The target was a bacterial Fe-S metabolism associated domain-containing protein.

Target sequence: MTTELPPKLKDLVEDFAFVDRNERIELLIEYADKFEDVPERIATRPFPAENHVERCESDAYVFPEELPDGTLKFHFAVENPQGISAKAWAAIMDQTLSGEPLETVAGLPCDVVFTIYGKEISMGKGQGLMGMADMVSAMARRKMKEKAAAN

Starting minibinder sequence: NDLDEGSTDAQLPYLKKQFDYFKPILDRLKAKIEEEAAKGNFEKKNEYTEQYNVVDDELQKLAKKYLF

Predicted starting complex, target first:
């Protein structure tokens, strides 16, 4: 496991480290309740395949929006009706990574999912959640490369 | 039934409602377990622990079904 997490995500992970199993469930429900579907100004259905998270049972999509300061706002869609865990993860990533320095987001370790969700998460859901994280970090890395090439 | 399990929009509100109902019960039972253990009343501690486990099992089944 990486010793360096994005700062806001690290703070959230520390909060999860102090809660018991039922408190973790409560936090995850609260984050899932905060989930907002990708706005139509960013993407409309049917969504492009390039935004689809592969091997994600929750049928998740990730959409970057470049902000005026050059950072990214992350938007998500979760098309599986049973995708509560993906909605929680999407809300967590938006809260902790949107607007953060691109190099910080690019360093996101996908296996932090298992620290947040714990041992209860199924392997299939865990793989999908890691896939969402991998797409977010890859989008930040791509944006960094684009900006370096333009300068 | 459809409203309990079949609708995507109903599943998260249902899980949240069940959790909000059961969590305070579990917290109160946990406090009673700790109180009786501190007094050395292990028969009552065990009775509250059994009640805790029954309620907690139902909550964990819900979490497994809808969240994990």

All structures and outcomes here were computed, and none was confirmed by experiment.

F68I made no appreciable change to predicted engagement of the target. The binder's terminal F68 had rested against target I25, L28, Y117, E120 and I121. Isoleucine kept only I121 from that group, but the backbone hydrogen bonds to target S122 survived, and binder L67 picked up target I84. A smaller hydrophobic side chain apparently sufficed here. The starting design remained the baseline.

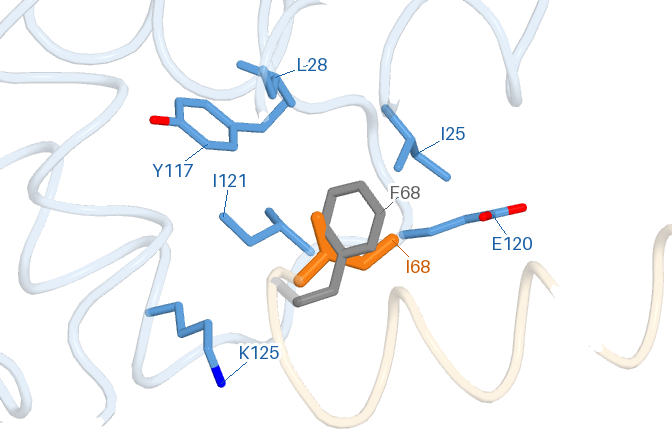
F68I near target I25, L28, Y117, E120 and I121, with the old side chain in gray, the new one in orange and target residues in blue. The close-ups each come from a single predicted structure, whose polar contacts are dashed; the text follows the consensus of the predictions, so the two can differ.

The L12F/F19A mutant was expected to bind less tightly than the baseline. On the binder's first helix, L12 had contacted target A32, D33 and I84, while F19 had covered target N22, I25, E26 and I29. The mutant could not be placed reliably on the target. Crowding at position 12, lost packing at position 19, or both might have been responsible.

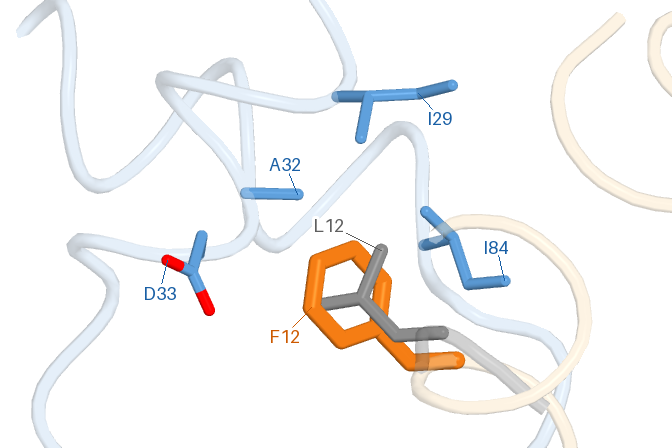
L12F with target I29, A32, D33 and I84.

F19S yielded a binder predicted to grip the target about as firmly as the baseline. Serine gave up the ring's broad contact with the target helix and only grazed target I29, while binder Y52 gained a hydrogen bond to target N22. The aromatic ring therefore seemed dispensable in this background, possibly because the new bond offset its loss. The substitution was not kept.

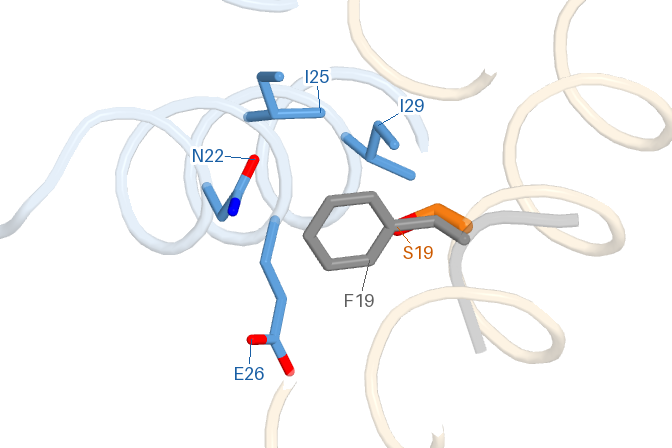
F19S with target N22, I25, E26 and I29.

With L67R, the modelled binding was looser than the baseline's. L67, at the end of the binder's second helix, had nestled against target I25, L28 and S85, and no dependable binding arrangement emerged with arginine. A long, charged side chain was probably a poor match for this largely nonpolar patch, where it would have to shed water.

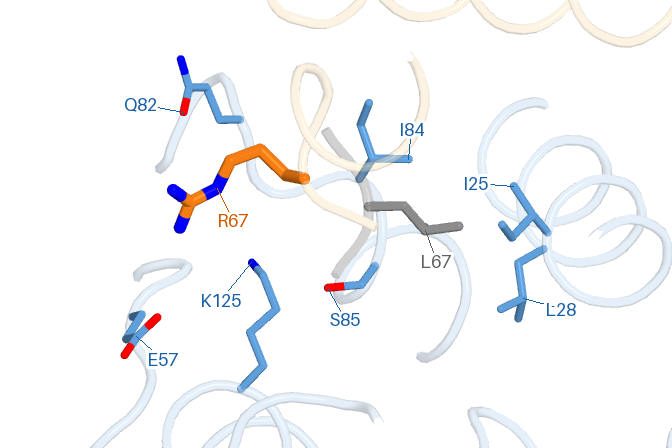
L67R among target I25, L28, E57, Q82, I84, S85 and K125.

For F19K/A63V, the predicted outcome was a loss of target engagement. Binder F19 and A63 had both touched target I25, from different helices, and the mutant's placement was too uncertain to assign new contacts. Lysine brought a charge toward hydrophobic target residues, and valine added branched bulk where alanine had fitted. Either could have contributed.

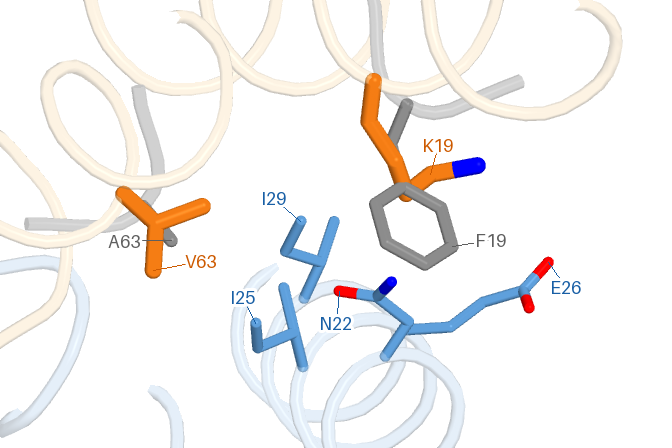
F19K/A63V with target N22, I25, E26 and I29.

The Q11I/K23N mutant was expected to bind about as well as the baseline. In the binder's first helix, I11 retained glutamine's contact with target Q82 and added target I84, while N23 exchanged lysine's packing against target N22 for a hydrogen bond to target E26. Binder Y66 and L67 gained contacts with target Q82 and I84, respectively, but binder K30 lost its salt bridge to target D20. Gains and losses may have cancelled, and neither substitution was retained.

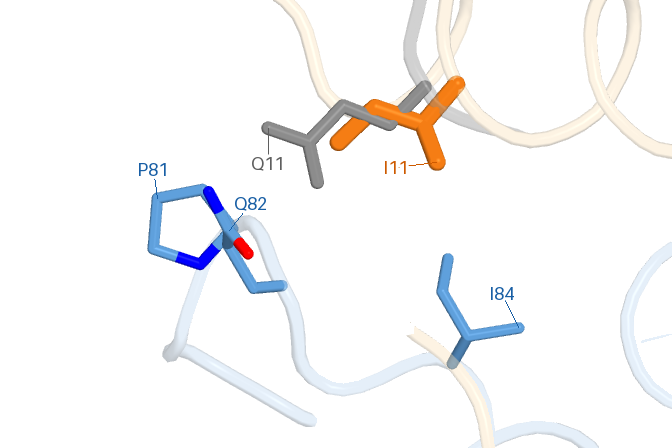
Q11I beside target P81, Q82 and I84.

L59A/F68K produced a binder predicted to hold the target far less firmly than the baseline. Binder L59, in the second helix, had only brushed target N22, whereas F68 had occupied the patch around target I25, L28 and I121. No reliable complex was obtained. Putting a charge on that patch was a plausible cause, although the effect could not be separated from that of L59A.

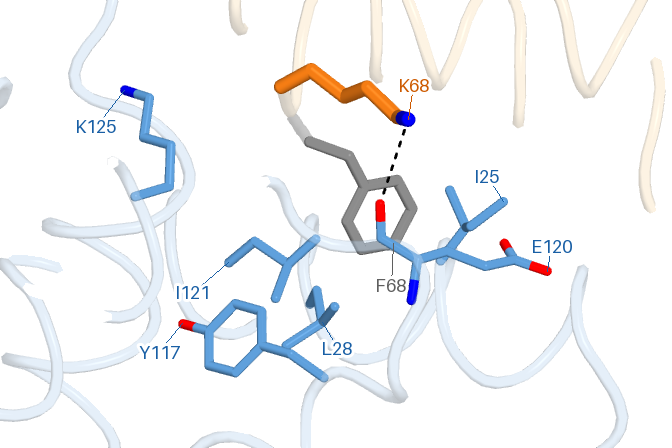
F68K with target I25, L28, Y117, E120, I121 and K125.

With Q60L, the computed binding was far tighter than the baseline's. Q60, in the binder's second helix, had hydrogen-bonded to target R21 and N22. Leucine gave up those bonds and lay against target R21 and E120, probably using the nonpolar stretches of their charged side chains. Binder D56 gained a backbone hydrogen bond to target R21, and binder L59 settled against target N22. These gains apparently outweighed the loss of links from binder K30, K64 and F68 to target D20, E120 and L28, respectively. The Q60L mutant became the baseline.

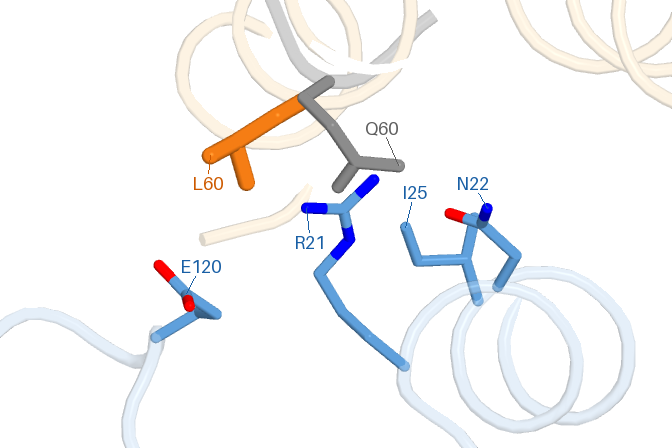
Q60L with target R21, N22, I25 and E120.

The predicted effect of F19A/E36Y on target engagement was a loss relative to this new baseline. Alanine reduced the broad packing of binder F19 to a glancing contact with target I29, and binder position 36, further along the first helix, made no lasting contact as either residue. Binder K23 shifted from target N22 to E26, and binder L12 lost target D33. Reduced packing may have mattered, despite new polar links from binder K30 and Y52 to target D20 and N22.

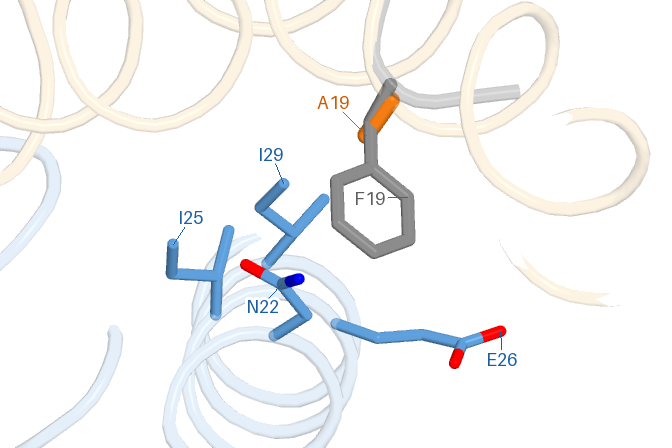
F19A beside target N22, I25, E26 and I29.

The F19A/E47K mutant was expected to bind less tightly than the baseline. Binder A19 again only skimmed target I29, and binder K23 again moved from target N22 to E26. Position 47, on the binder's second helix, had no stable target contact before or after. Removal of the ring was the most visible change at the interface, but the pairing did not establish it as the cause.

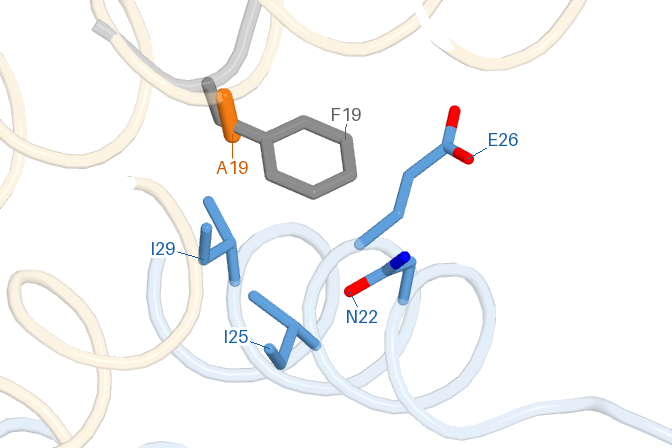
F19A and the nearby target residues N22, I25, E26 and I29.

P13A/F19A gave a binder predicted to hold the target about as firmly as the baseline. Binder position 13, in the first helix, made no persistent contact as proline or alanine, and A19 lightly touched target E26 and I29. Binder L26 reached target N22 as binder K23 moved to target E26, but binder D56 lost its backbone bond to target R21, and binder D20 approached the like-charged target E26. These changes may have balanced out, and Q60L alone remained the baseline.

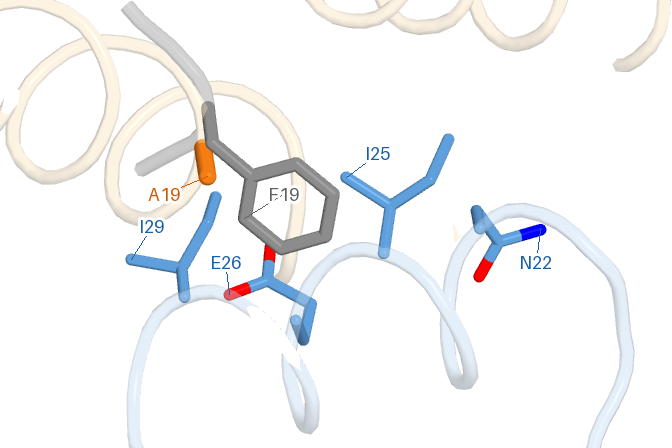
F19A shown against target N22, I25, E26 and I29.

With E47K/E50K, the modelled binding was tighter than the baseline's. Neither position on the binder's second helix contacted the target steadily before or after, so the contacts did not explain the result. Replacing two acidic residues with lysines might have improved long-range electrostatics with a target face rich in aspartate and glutamate. Both substitutions joined Q60L in the baseline.

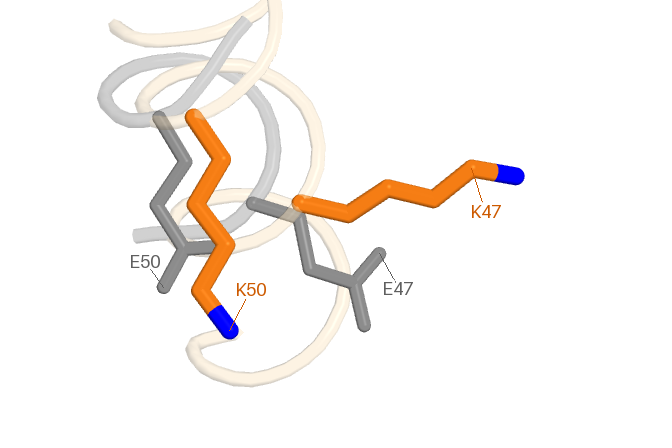
E47K/E50K, with no target residue close enough to be drawn.

For D56E/F68V, the predicted outcome was a large loss of engagement. D56, in the binder's second helix, had formed a salt bridge and a backbone hydrogen bond with target R21, as well as a hydrogen bond to target N22. Binder F68 had lain against target I25, E120 and I121. The mutant had no trustworthy placement. Glutamate's extra length could have disturbed the polar geometry, and valine could have been too small for the terminal patch, but neither was tested alone.

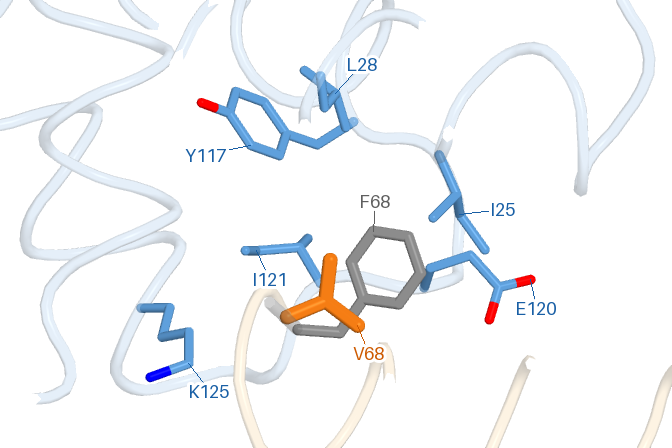
F68V with target I25, L28, Y117, E120, I121 and K125.

The P13A/F19A mutant, now built on E47K/E50K/Q60L, was expected to bind more tightly than the baseline. As before, binder A19 only grazed target E26 and I29, while binder K23 and L26 gained packing against target E26 and N22, respectively. This time binder K30 also formed a salt bridge with target E23, although binder L15 lost target I84 and binder D56 lost its backbone bond to target R21. Removing a proline and a bulky ring may have let the first helix settle differently. Since the same pair had been neutral earlier, its benefit appeared to depend on the background. Both substitutions were carried forward.

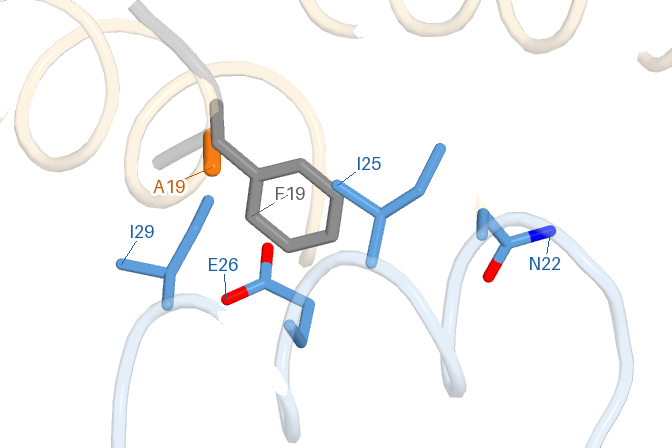
F19A with target N22, I25, E26 and I29.

L12W/L26H yielded a binder predicted to grip the target far less firmly than the baseline. On the binder's first helix, L12 had fitted against target A32 and I84, and L26 against target N22. No credible complex was modelled for the mutant. Tryptophan may have been too large, consistent with the earlier loss involving L12F, but both mutants carried a second substitution, and here histidine could also have disrupted the packing at position 26.

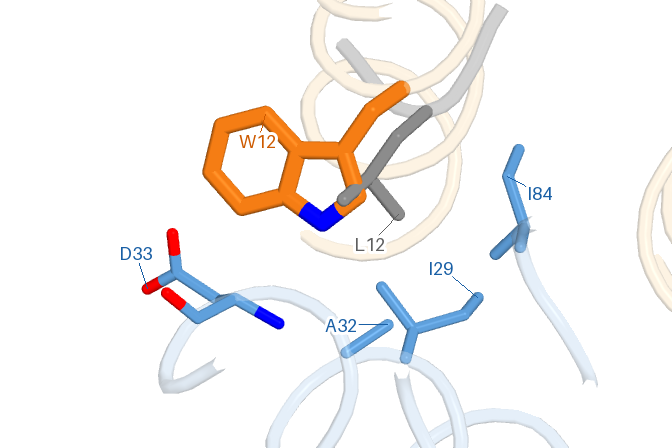
L12W with target I29, A32, D33 and I84.

With F68D, the computed binding was far looser than the baseline's. Binder F68 had covered target I25, L28, E120 and I121 while its backbone bonded to target S122, and the aspartate mutant could not be positioned with confidence. A short, negative side chain probably both left the nonpolar patch uncovered and repelled target E120. Together with the tolerance of isoleucine, this suggested that hydrophobicity mattered more here than aromaticity.

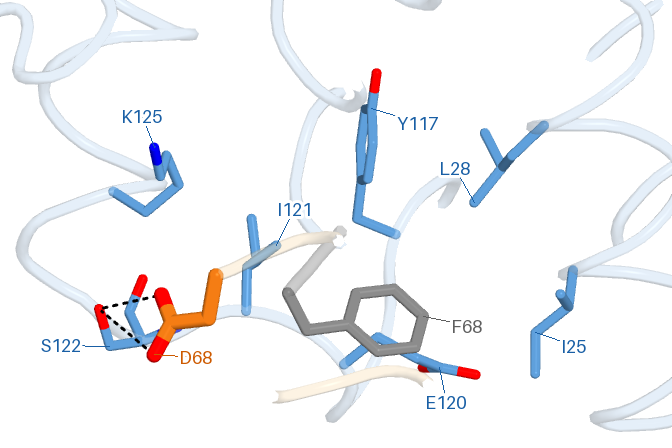
F68D among target I25, L28, Y117, E120, I121, S122 and K125.

The predicted effect of D9K/K16G on target engagement was a large loss. In the binder's first helix, D9 had formed a salt bridge with target K87, while K16 had paired with target D33 and leaned on target I29. K9 found no steady partner, and G16 scarcely reached target I29. Binder T8 and Q11 made new hydrogen bonds to target K87 and P81, but binder K23, L26 and K30 lost contacts further along the helix. The broken salt bridges probably contributed, and glycine may also have destabilized the helix. The baseline was unchanged.

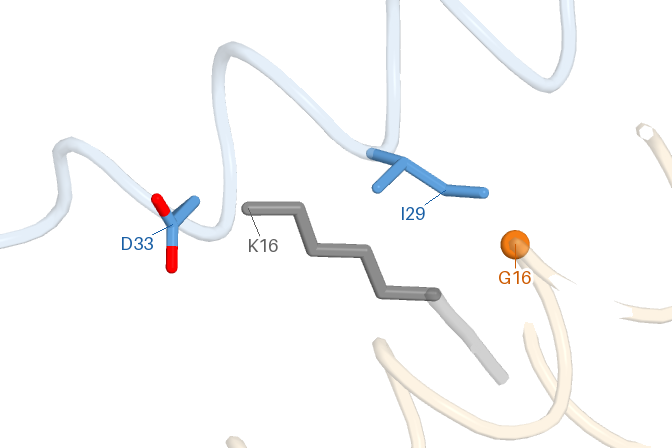
K16G beside target I29 and D33.

The best design overall carried P13A/F19A/E47K/E50K/Q60L. Its interface was modelled with confidence, and its predicted binding was far better than that of the starting design.

Final sequence: NDLDEGSTDAQLAYLKKQADYFKPILDRLKAKIEEEAAKGNFEKKNKYTKQYNVVDDELLKLAKKYLF

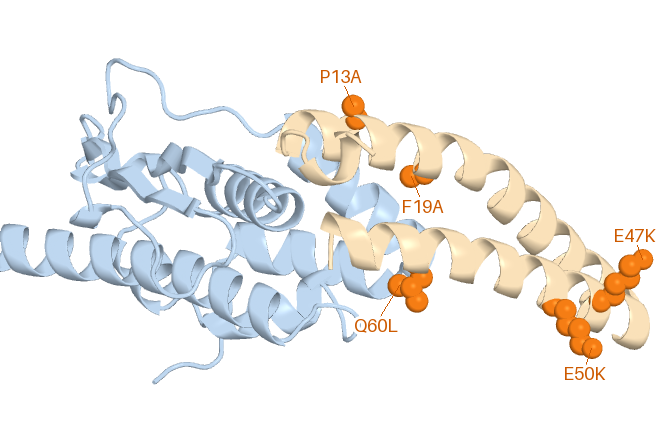
The final complex, with the target in pale blue, the binder in pale orange and side chains that differ from the start as orange spheres.

The predictions favored a binder that covered target I25, L28, I29, I84 and I121 with hydrophobic side chains, supplied by binder L12, L15, L59, A63, L67 and F68. Binder position 68 accepted phenylalanine or isoleucine, with its backbone bonded to target S122. The clearest single gain came from leucine in place of glutamine at binder position 60, against target R21 and E120. Around this core, the favored design paired opposite charges: binder D9 with target K87, binder K16 with target D33, binder K30 with target D20 and E23, binder D56 and D57 with target R21, and binder K64 with target E120. Lysines at binder positions 47 and 50 helped as a pair without steady contact. Binder position 19 did not require a ring, although alanine was part of a gain only alongside P13A and those lysines.

The predictions disfavored charge at the binder's hydrophobic end, most directly arginine at position 67 and aspartate at position 68. Evidence from paired substitutions also argued, less firmly, against large aromatics at binder position 12 and against disturbing the salt bridges of binder D9, K16 and D56.